# Minibinder variants against a Trichlorobacter nucleotidyltransferase family protein

Target sequence: MSSGTAIPLLDLRPHDREELQRILQQHLSGYTVWAFGSRVTGSHKPYSDLDLVIVTEQPLSLEQMASLREVFDESDLSIRVDLVDWATTSDSFRRVILQRYLVVQDRIVVK

Starting binder sequence: PPKVSDEEFWALARELLREFLAANPGGSLAKGRDALRPFYEKYDRFDLDVFEYFRDGIRAAEAQ

This is the structural model for those sequences.
Amino acid sequence: MSSGTAIPLLDLRPHDREELQRILQQHLSGYTVWAFGSRVTGSHKPYSDLDLVIVTEQPLSLEQMASLREVFDESDLSIRVDLVDWATTSDSFRRVILQRYLVVQDRIVVK
Amino acid sequence: PPKVSDEEFWALARELLREFLAANPGGSLAKGRDALRPFYEKYDRFDLDVFEYFRDGIRAAEAQ
């Protein structure tokens, strides 16, 4: 059995892991998504936010980002999710993210 | 963080939900998570059953 993502390594309760997977599949299937921050480094608390970056080549529109944030805001997740658009992220913050992250979704490649 | 028993923690959580719904008659789970975060931080404690209790109460208010 194989997994194409590192979601099982992300410290989330089963309830939140299931809901995260649902959202990623339904609303973010076209994007690679990474988790970073305290839940990846292990410094988190059970109530800590989940930090996600959408690995984009071009910036998402303000409307696209607002819509995605609303999806997470209205979801069944017990914790808040902070979304980052890679294409608009500063070089210094990118270096922080690249130090430690988990791939929680690989984008679907049409071939 | 203040040390409370499970029974005390639940009593505080029920009171928090009652106060939240009074202040937010239409509900809103996003606002509910914002209200719960300082509560969890104050007691350095998280309980999924408490979150589910909050969610169900808030979702019922949203459905009005």

The target site comprised an acidic stretch from Asp73 to Asp76, the adjoining loop through Arg80, a loop bearing Lys45, Pro46, Tyr47 and Asp49, and a patch around Arg13 and His15. The binder faced it with helices 2 and 3 and the loop between them.

All structures and binding effects described here were computed, and none were measured. Each variant was made from, and compared with, the current lead, which was initially the starting binder. Mutations always refer to the binder.

## The ends of helix 3

With p.Leu48Met + p.Glu62Arg, predicted affinity rose sharply. Leu48 had rested against target Arg13 and His15, whereas the flexible methionine lay against His15 and Ser78. Glu62 had made no lasting contact, but Arg62 formed a salt bridge with target Glu74. A positive charge plausibly suited this acidic edge, although the two contributions were not separated. Both mutations entered the current lead.

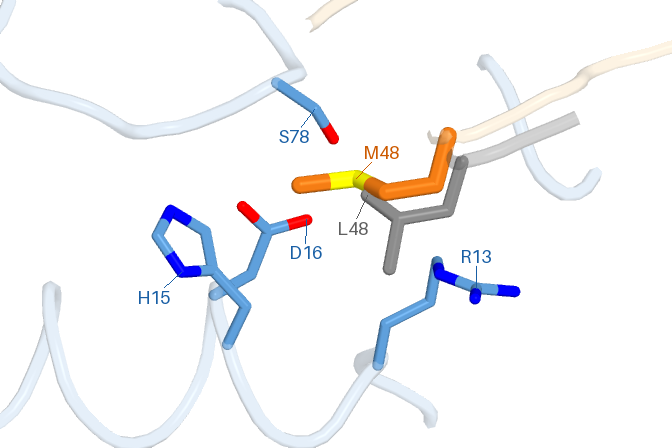
Close-up of p.Leu48Met with the old side chain in gray, the new one in orange, and target Arg13, His15, Asp16 and Ser78 in blue. In every panel, a dashed line is a polar contact in that particular model; some don't hold up in repeat predictions, and the text doesn't count them.

## The two helices and their connecting loop

The variant p.Arg33Met + p.Arg37Leu came out far behind in the prediction. In helix 2, Arg33 had hydrogen-bonded to the backbone of target Asp73 and Leu77, and Arg37 had paired with target Asp49. Nonpolar side chains could supply neither interaction, and the binder could not be placed reliably.

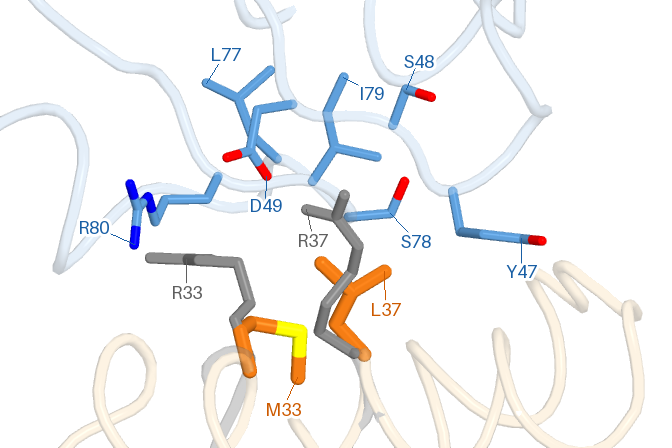
The p.Arg33Met + p.Arg37Leu variant laid onto the earlier pose, near target Asp49 and Leu77 to Arg80.

Computed binding dropped steeply with p.Glu41Tyr + p.Arg55Ile. Glu41 of helix 2 had leaned on target Tyr47, and Arg55 of helix 3 had formed a salt bridge with target Asp76. No dependable complex emerged, so the lost charge pair and the bulkier ring at position 41 both remained possible causes.

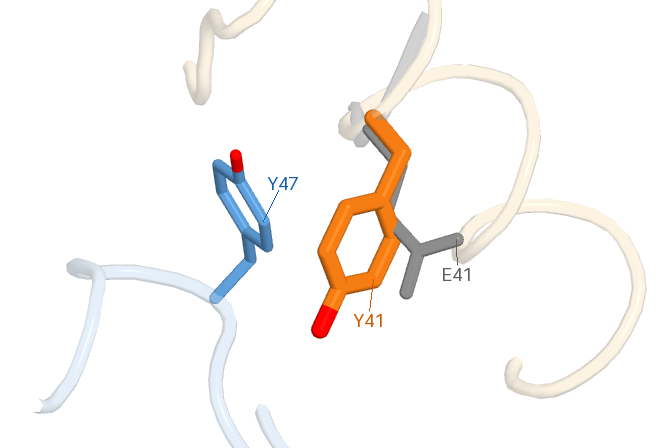
Close-up of p.Glu41Tyr with target Tyr47.

The pair p.Asp44Ile + p.Arg55Met likewise fell far behind in the prediction. Asp44, in the connecting loop, had made a salt bridge with target Lys45 and a hydrogen bond with Tyr47. Removing its carboxylate along with Arg55's charge probably left polar partners unmatched, and the binding mode became uncertain.

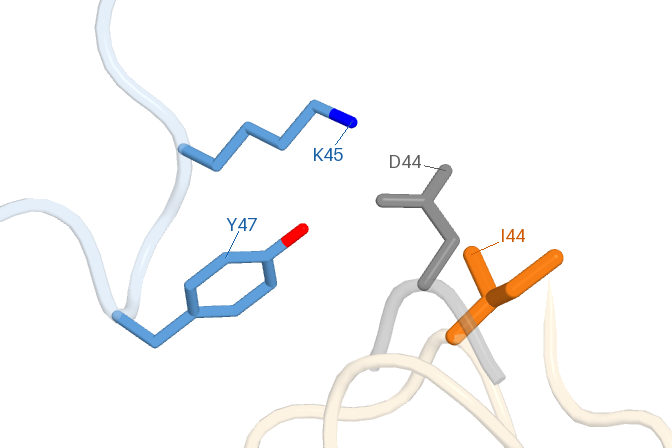
Close-up of p.Asp44Ile with target Lys45 and Tyr47.

Predicted affinity was essentially unchanged by p.Tyr40Asn + p.Arg55Lys. In helix 2, Asn40 still contacted target Tyr47, as the tyrosine had. Lys55 only grazed target Asp76, which binder Phe51 also ceased to touch. Keeping a positive charge nearby may have sufficed without a firm salt bridge. The current lead was retained.

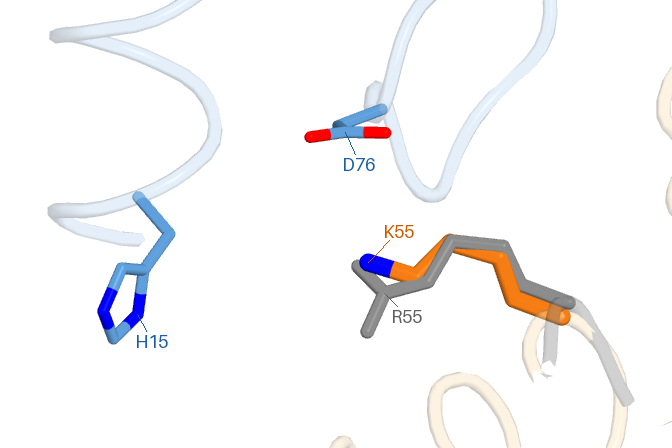
Close-up of p.Arg55Lys with target His15 and Asp76.

For p.Tyr40Lys + p.Phe46Gly, computed binding went down heavily. Tyr40 had met target Tyr47, while Phe46 in the loop had nestled among target Arg13, Pro46, Tyr47 and Ser78. Glycine presumably left that space empty and loosened the loop, though Lys40 may have contributed. No convincing placement was found.

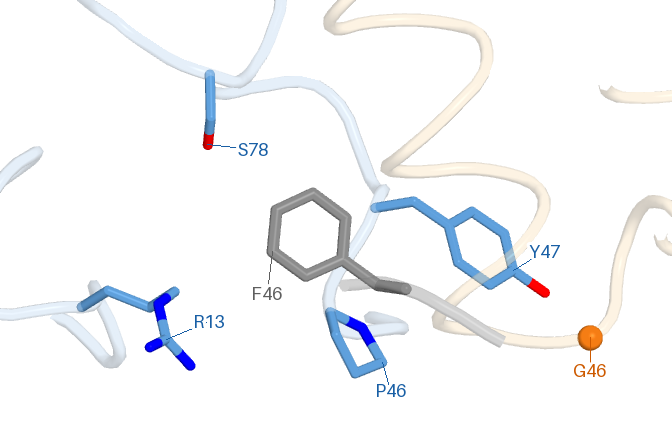
The p.Phe46Gly mutation, with the variant laid onto the earlier pose beside target Arg13, Pro46, Tyr47 and Ser78.

A large fall in predicted affinity followed p.Arg45Thr + p.Arg62Glu. The loop residue Arg45 had only brushed target Tyr47, whereas Arg62 had paired with target Glu74. Restoring glutamate probably put like charges near each other, but the complex was too uncertain to show this or to exclude an effect of Thr45.

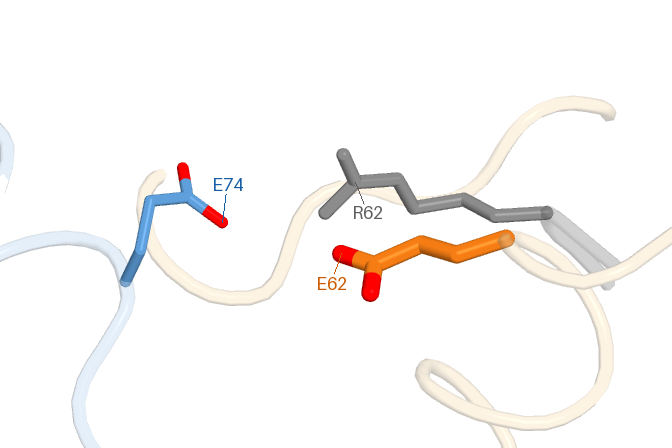
Close-up of p.Arg62Glu with target Glu74.

## The margins of the interface

The single mutation p.Gly26Asp came out level in the prediction. Neither residue, in the loop before helix 2, kept any contact with the target, consistent with a position that tolerated added charge. It was not carried forward.

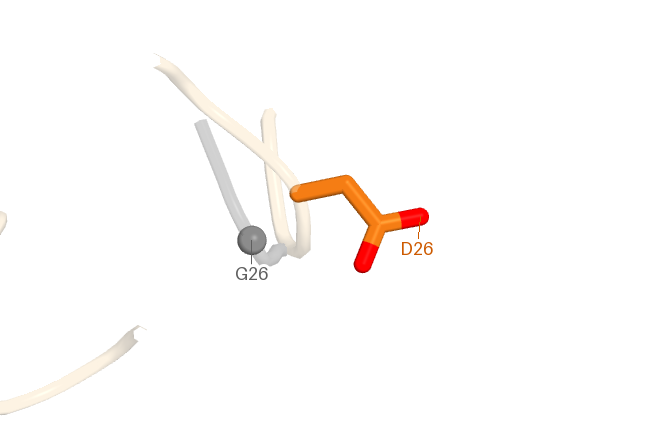
Close-up of p.Gly26Asp, with no target residue near enough to be drawn.

Computed binding went up with p.Pro38Glu + p.Glu52Val. Neither position engaged the target before or after, so contacts did not explain the gain. Replacing a proline within helix 2 may have steadied it, but Val52 in helix 3 arrived at the same time. Both joined the current lead.

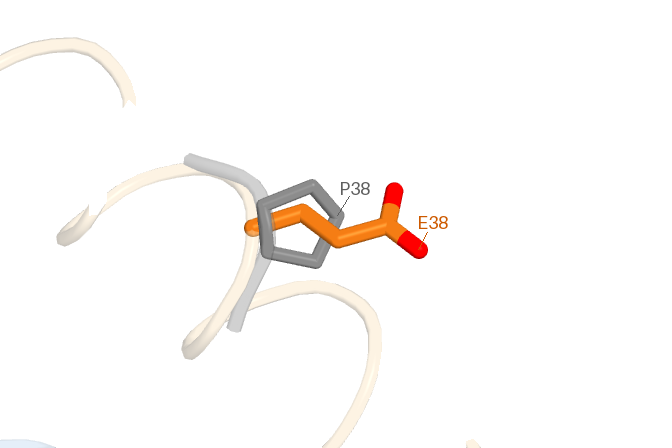
Close-up of p.Pro38Glu, with no target residue near enough to be drawn.

## The surface from target Tyr47 to Arg80

The variant p.Leu29Phe came out ahead in the prediction. Near the start of helix 2, both side chains lay against target Glu74, and the broader ring may have covered its aliphatic portion better. Binder Met48 lost a contact with target Arg13 seen in the preceding lead, and Phe51 lost one with Asp76. Phe29 was carried forward.

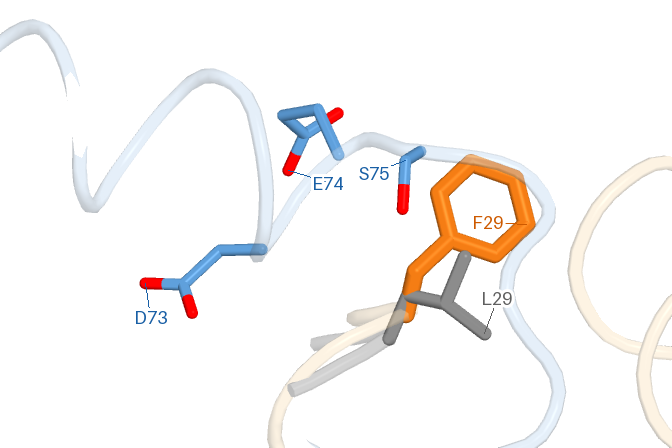
Close-up of p.Leu29Phe with target Asp73, Glu74 and Ser75.

Predicted affinity fell substantially with p.Arg37Trp + p.Asp44Val. Trp37 settled against target Tyr47 and Arg80, giving up the salt bridge to Asp49. Val44 scarcely reached Tyr47 and could not pair with target Lys45. The new packing, and a new hydrogen bond from binder Glu41 to Tyr47, apparently did not make up for the polar interactions lost.

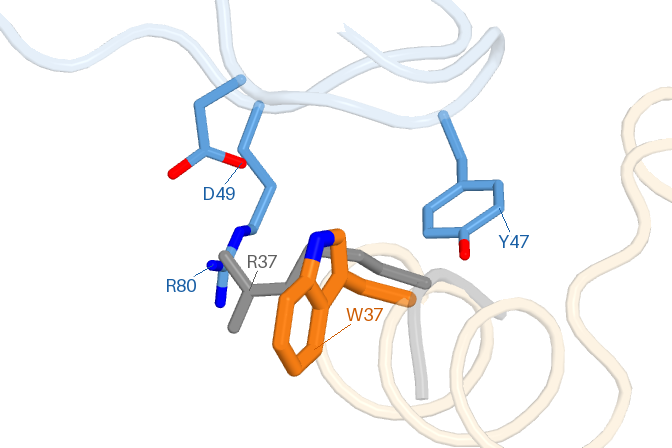
Close-up of p.Arg37Trp with target Tyr47, Asp49 and Arg80.

With p.Phe29Ser + p.Phe46Gly, computed binding went far down. The mutations removed one ring from target Glu74 and another from the space bordered by target Arg13, Pro46, Tyr47 and Ser78. The binder had no reliable position, as in the earlier Gly46 variant, suggesting that position 46 needed a substantial side chain.

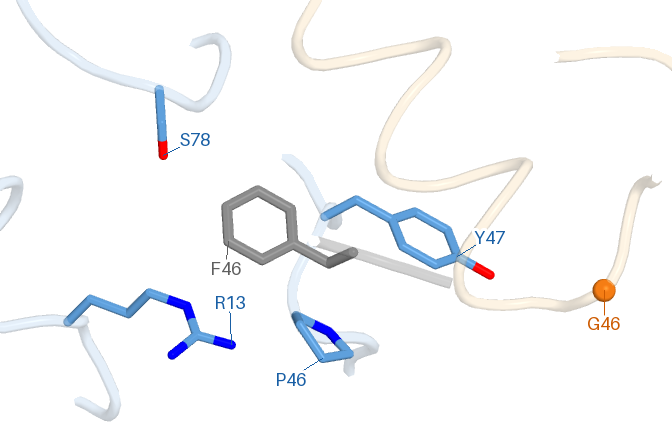
The p.Phe46Gly mutation, with this variant laid onto the earlier pose beside target Arg13, Pro46, Tyr47 and Ser78.

On its own, p.Phe51Ile put the design far behind in the prediction. From helix 3, Phe51 had covered target Leu77 and Ser78, but isoleucine reached only Ser78. Binder Phe29, Phe46 and Arg55 also lost packing against target Glu74, Ser78 and Asp76, respectively. The ring therefore seemed to help seat the wider interface in a way that the shorter, branched side chain could not.

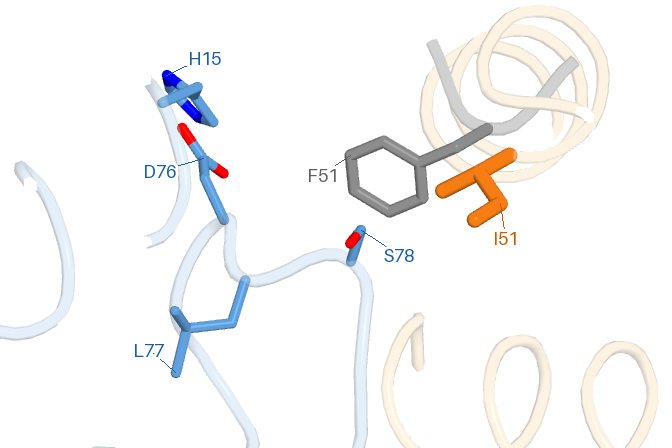
Close-up of p.Phe51Ile with target His15, Asp76, Leu77 and Ser78.

Predicted affinity also dropped sharply with p.Arg33Met alone. Arg33 had hydrogen-bonded to the backbone of target Asp73, Ser75 and Leu77 while lying along Ser78, Ile79 and Arg80. Methionine kept only the Ser78 contact. Binder Ala30 gained a backbone hydrogen bond to target Arg80, and Arg55 traded packing on Asp76 for bonds to the Glu74 and Ser75 backbone. These apparently could not replace a guanidinium group donating to the target's carbonyl oxygens.

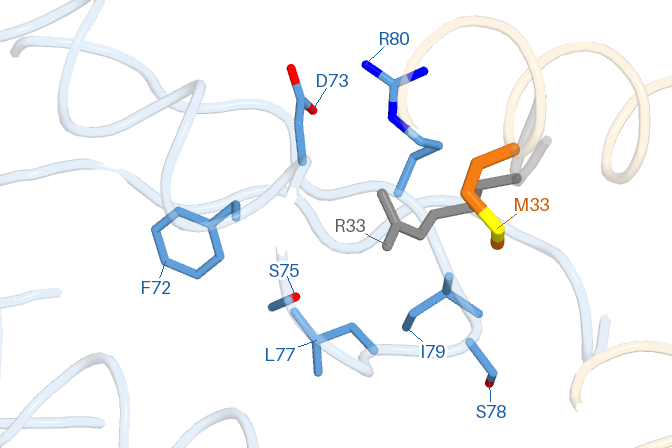
Close-up of p.Arg33Met with target Asp73, Ser75 and Leu77 to Arg80.

The variant p.Phe29Asn + p.Ala30Lys came out behind in the prediction. Asn29 stayed against target Glu74 and added a hydrogen bond to it, while Lys30, like alanine, touched target Asp73 without a salt bridge. Binder Arg37 gained contact with target Arg80, and Arg33 lost contact with Ser78. An exposed hydrogen bond may have been worth less than aromatic cover, though Lys30 could share responsibility.

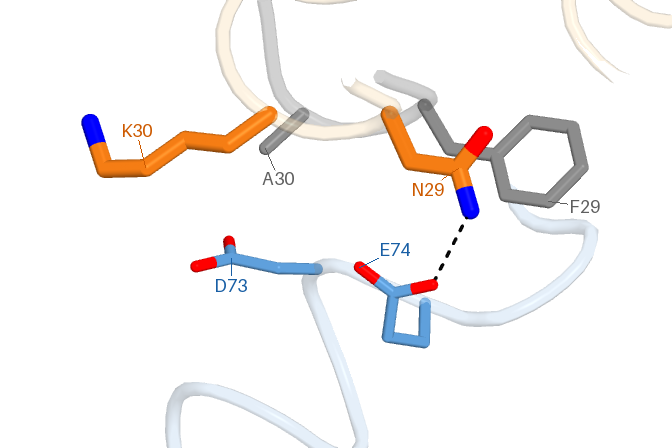
Close-up of p.Phe29Asn + p.Ala30Lys with target Asp73 and Glu74.

Computed binding declined steeply for p.Arg33His + p.Arg62Lys. His33 kept the backbone bond to target Asp73 and touched Arg80, but no longer bonded to Ser75 or Leu77. Lys62 did not maintain the salt bridge with target Glu74. Binder Phe29 gained contact with Asp73, while Arg55 lost packing on Asp76. Both replacements probably lacked arginine's reach and spread of hydrogen-bond donors.

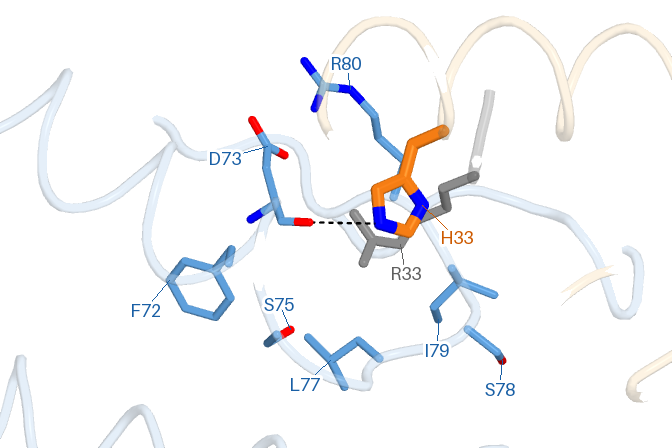
Close-up of p.Arg33His with target Asp73, Ser75 and Leu77 to Arg80.

With p.Asp34Glu + p.Phe46Lys, predicted affinity rose. In helix 2, Asp34 had just skimmed target Arg80, and Glu34 made no lasting contact. Lys46 kept phenylalanine's packing against target Pro46 and Tyr47, though not Arg13. It added a salt bridge to Asp16 and hydrogen bonds to Ser78 and the Pro46 backbone, despite lying near the like charge of target Arg39. Binder Met48 regained contact with Arg13, while Arg37 lost its bridge to Asp49. Lysine plausibly filled the space with its aliphatic stem and satisfied polar groups with its tip, although its effect was not isolated. Both mutations were kept.

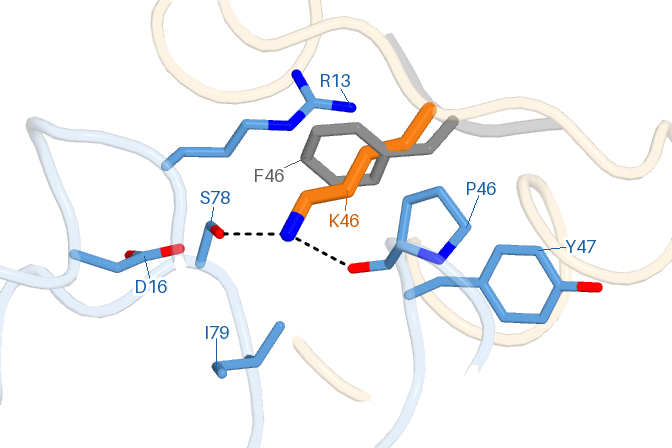
Close-up of p.Phe46Lys with target Arg13, Asp16, Pro46, Tyr47 and Ser78.

## The complete interface

The best design overall carried p.Leu29Phe + p.Asp34Glu + p.Pro38Glu + p.Phe46Lys + p.Leu48Met + p.Glu52Val + p.Glu62Arg. It came out far ahead of the starting binder in the prediction, with a confidently modelled interface.

Final binder sequence: PPKVSDEEFWALARELLREFLAANPGGSFAKGREALREFYEKYDRKDMDVFVYFRDGIRAARAQ

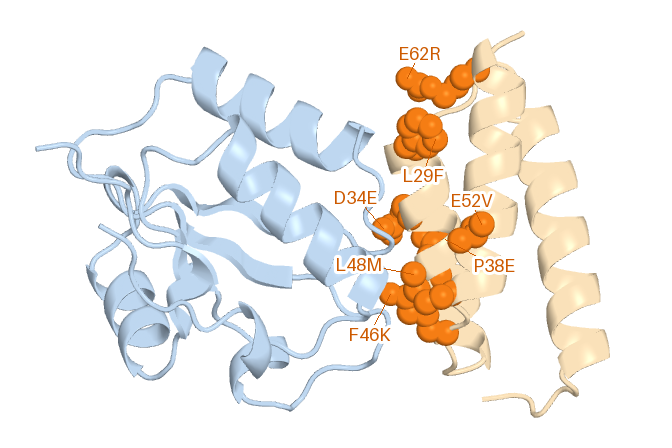
The final complex, with the target in pale blue, the binder in pale orange and side chains that differ from the start as orange spheres.

The predictions favored arginine at binder position 33 to engage the backbone of target Asp73, Ser75 and Leu77, and phenylalanine at 51 against Leu77 and Ser78. Single mutations supported both, as well as an aromatic ring at 29 over target Glu74.

Evidence from paired mutations favored positive charge at 55 toward target Asp76, arginine at 62 toward Glu74, and aspartate at 44 toward Lys45 and Tyr47. Position 46 appeared to want a sizeable side chain, with lysine also reaching target Asp16, and methionine at 48 fitted the His15 patch. Binder Arg59 paired with Asp76 as well but was never varied, while the bridge from Arg37 to Asp49 appeared dispensable.

The predictions argued against nonpolar residues at 33, 44 and 55, glycine at 46, smaller side chains at 29 and 51, and negative charge facing the target's acidic stretch.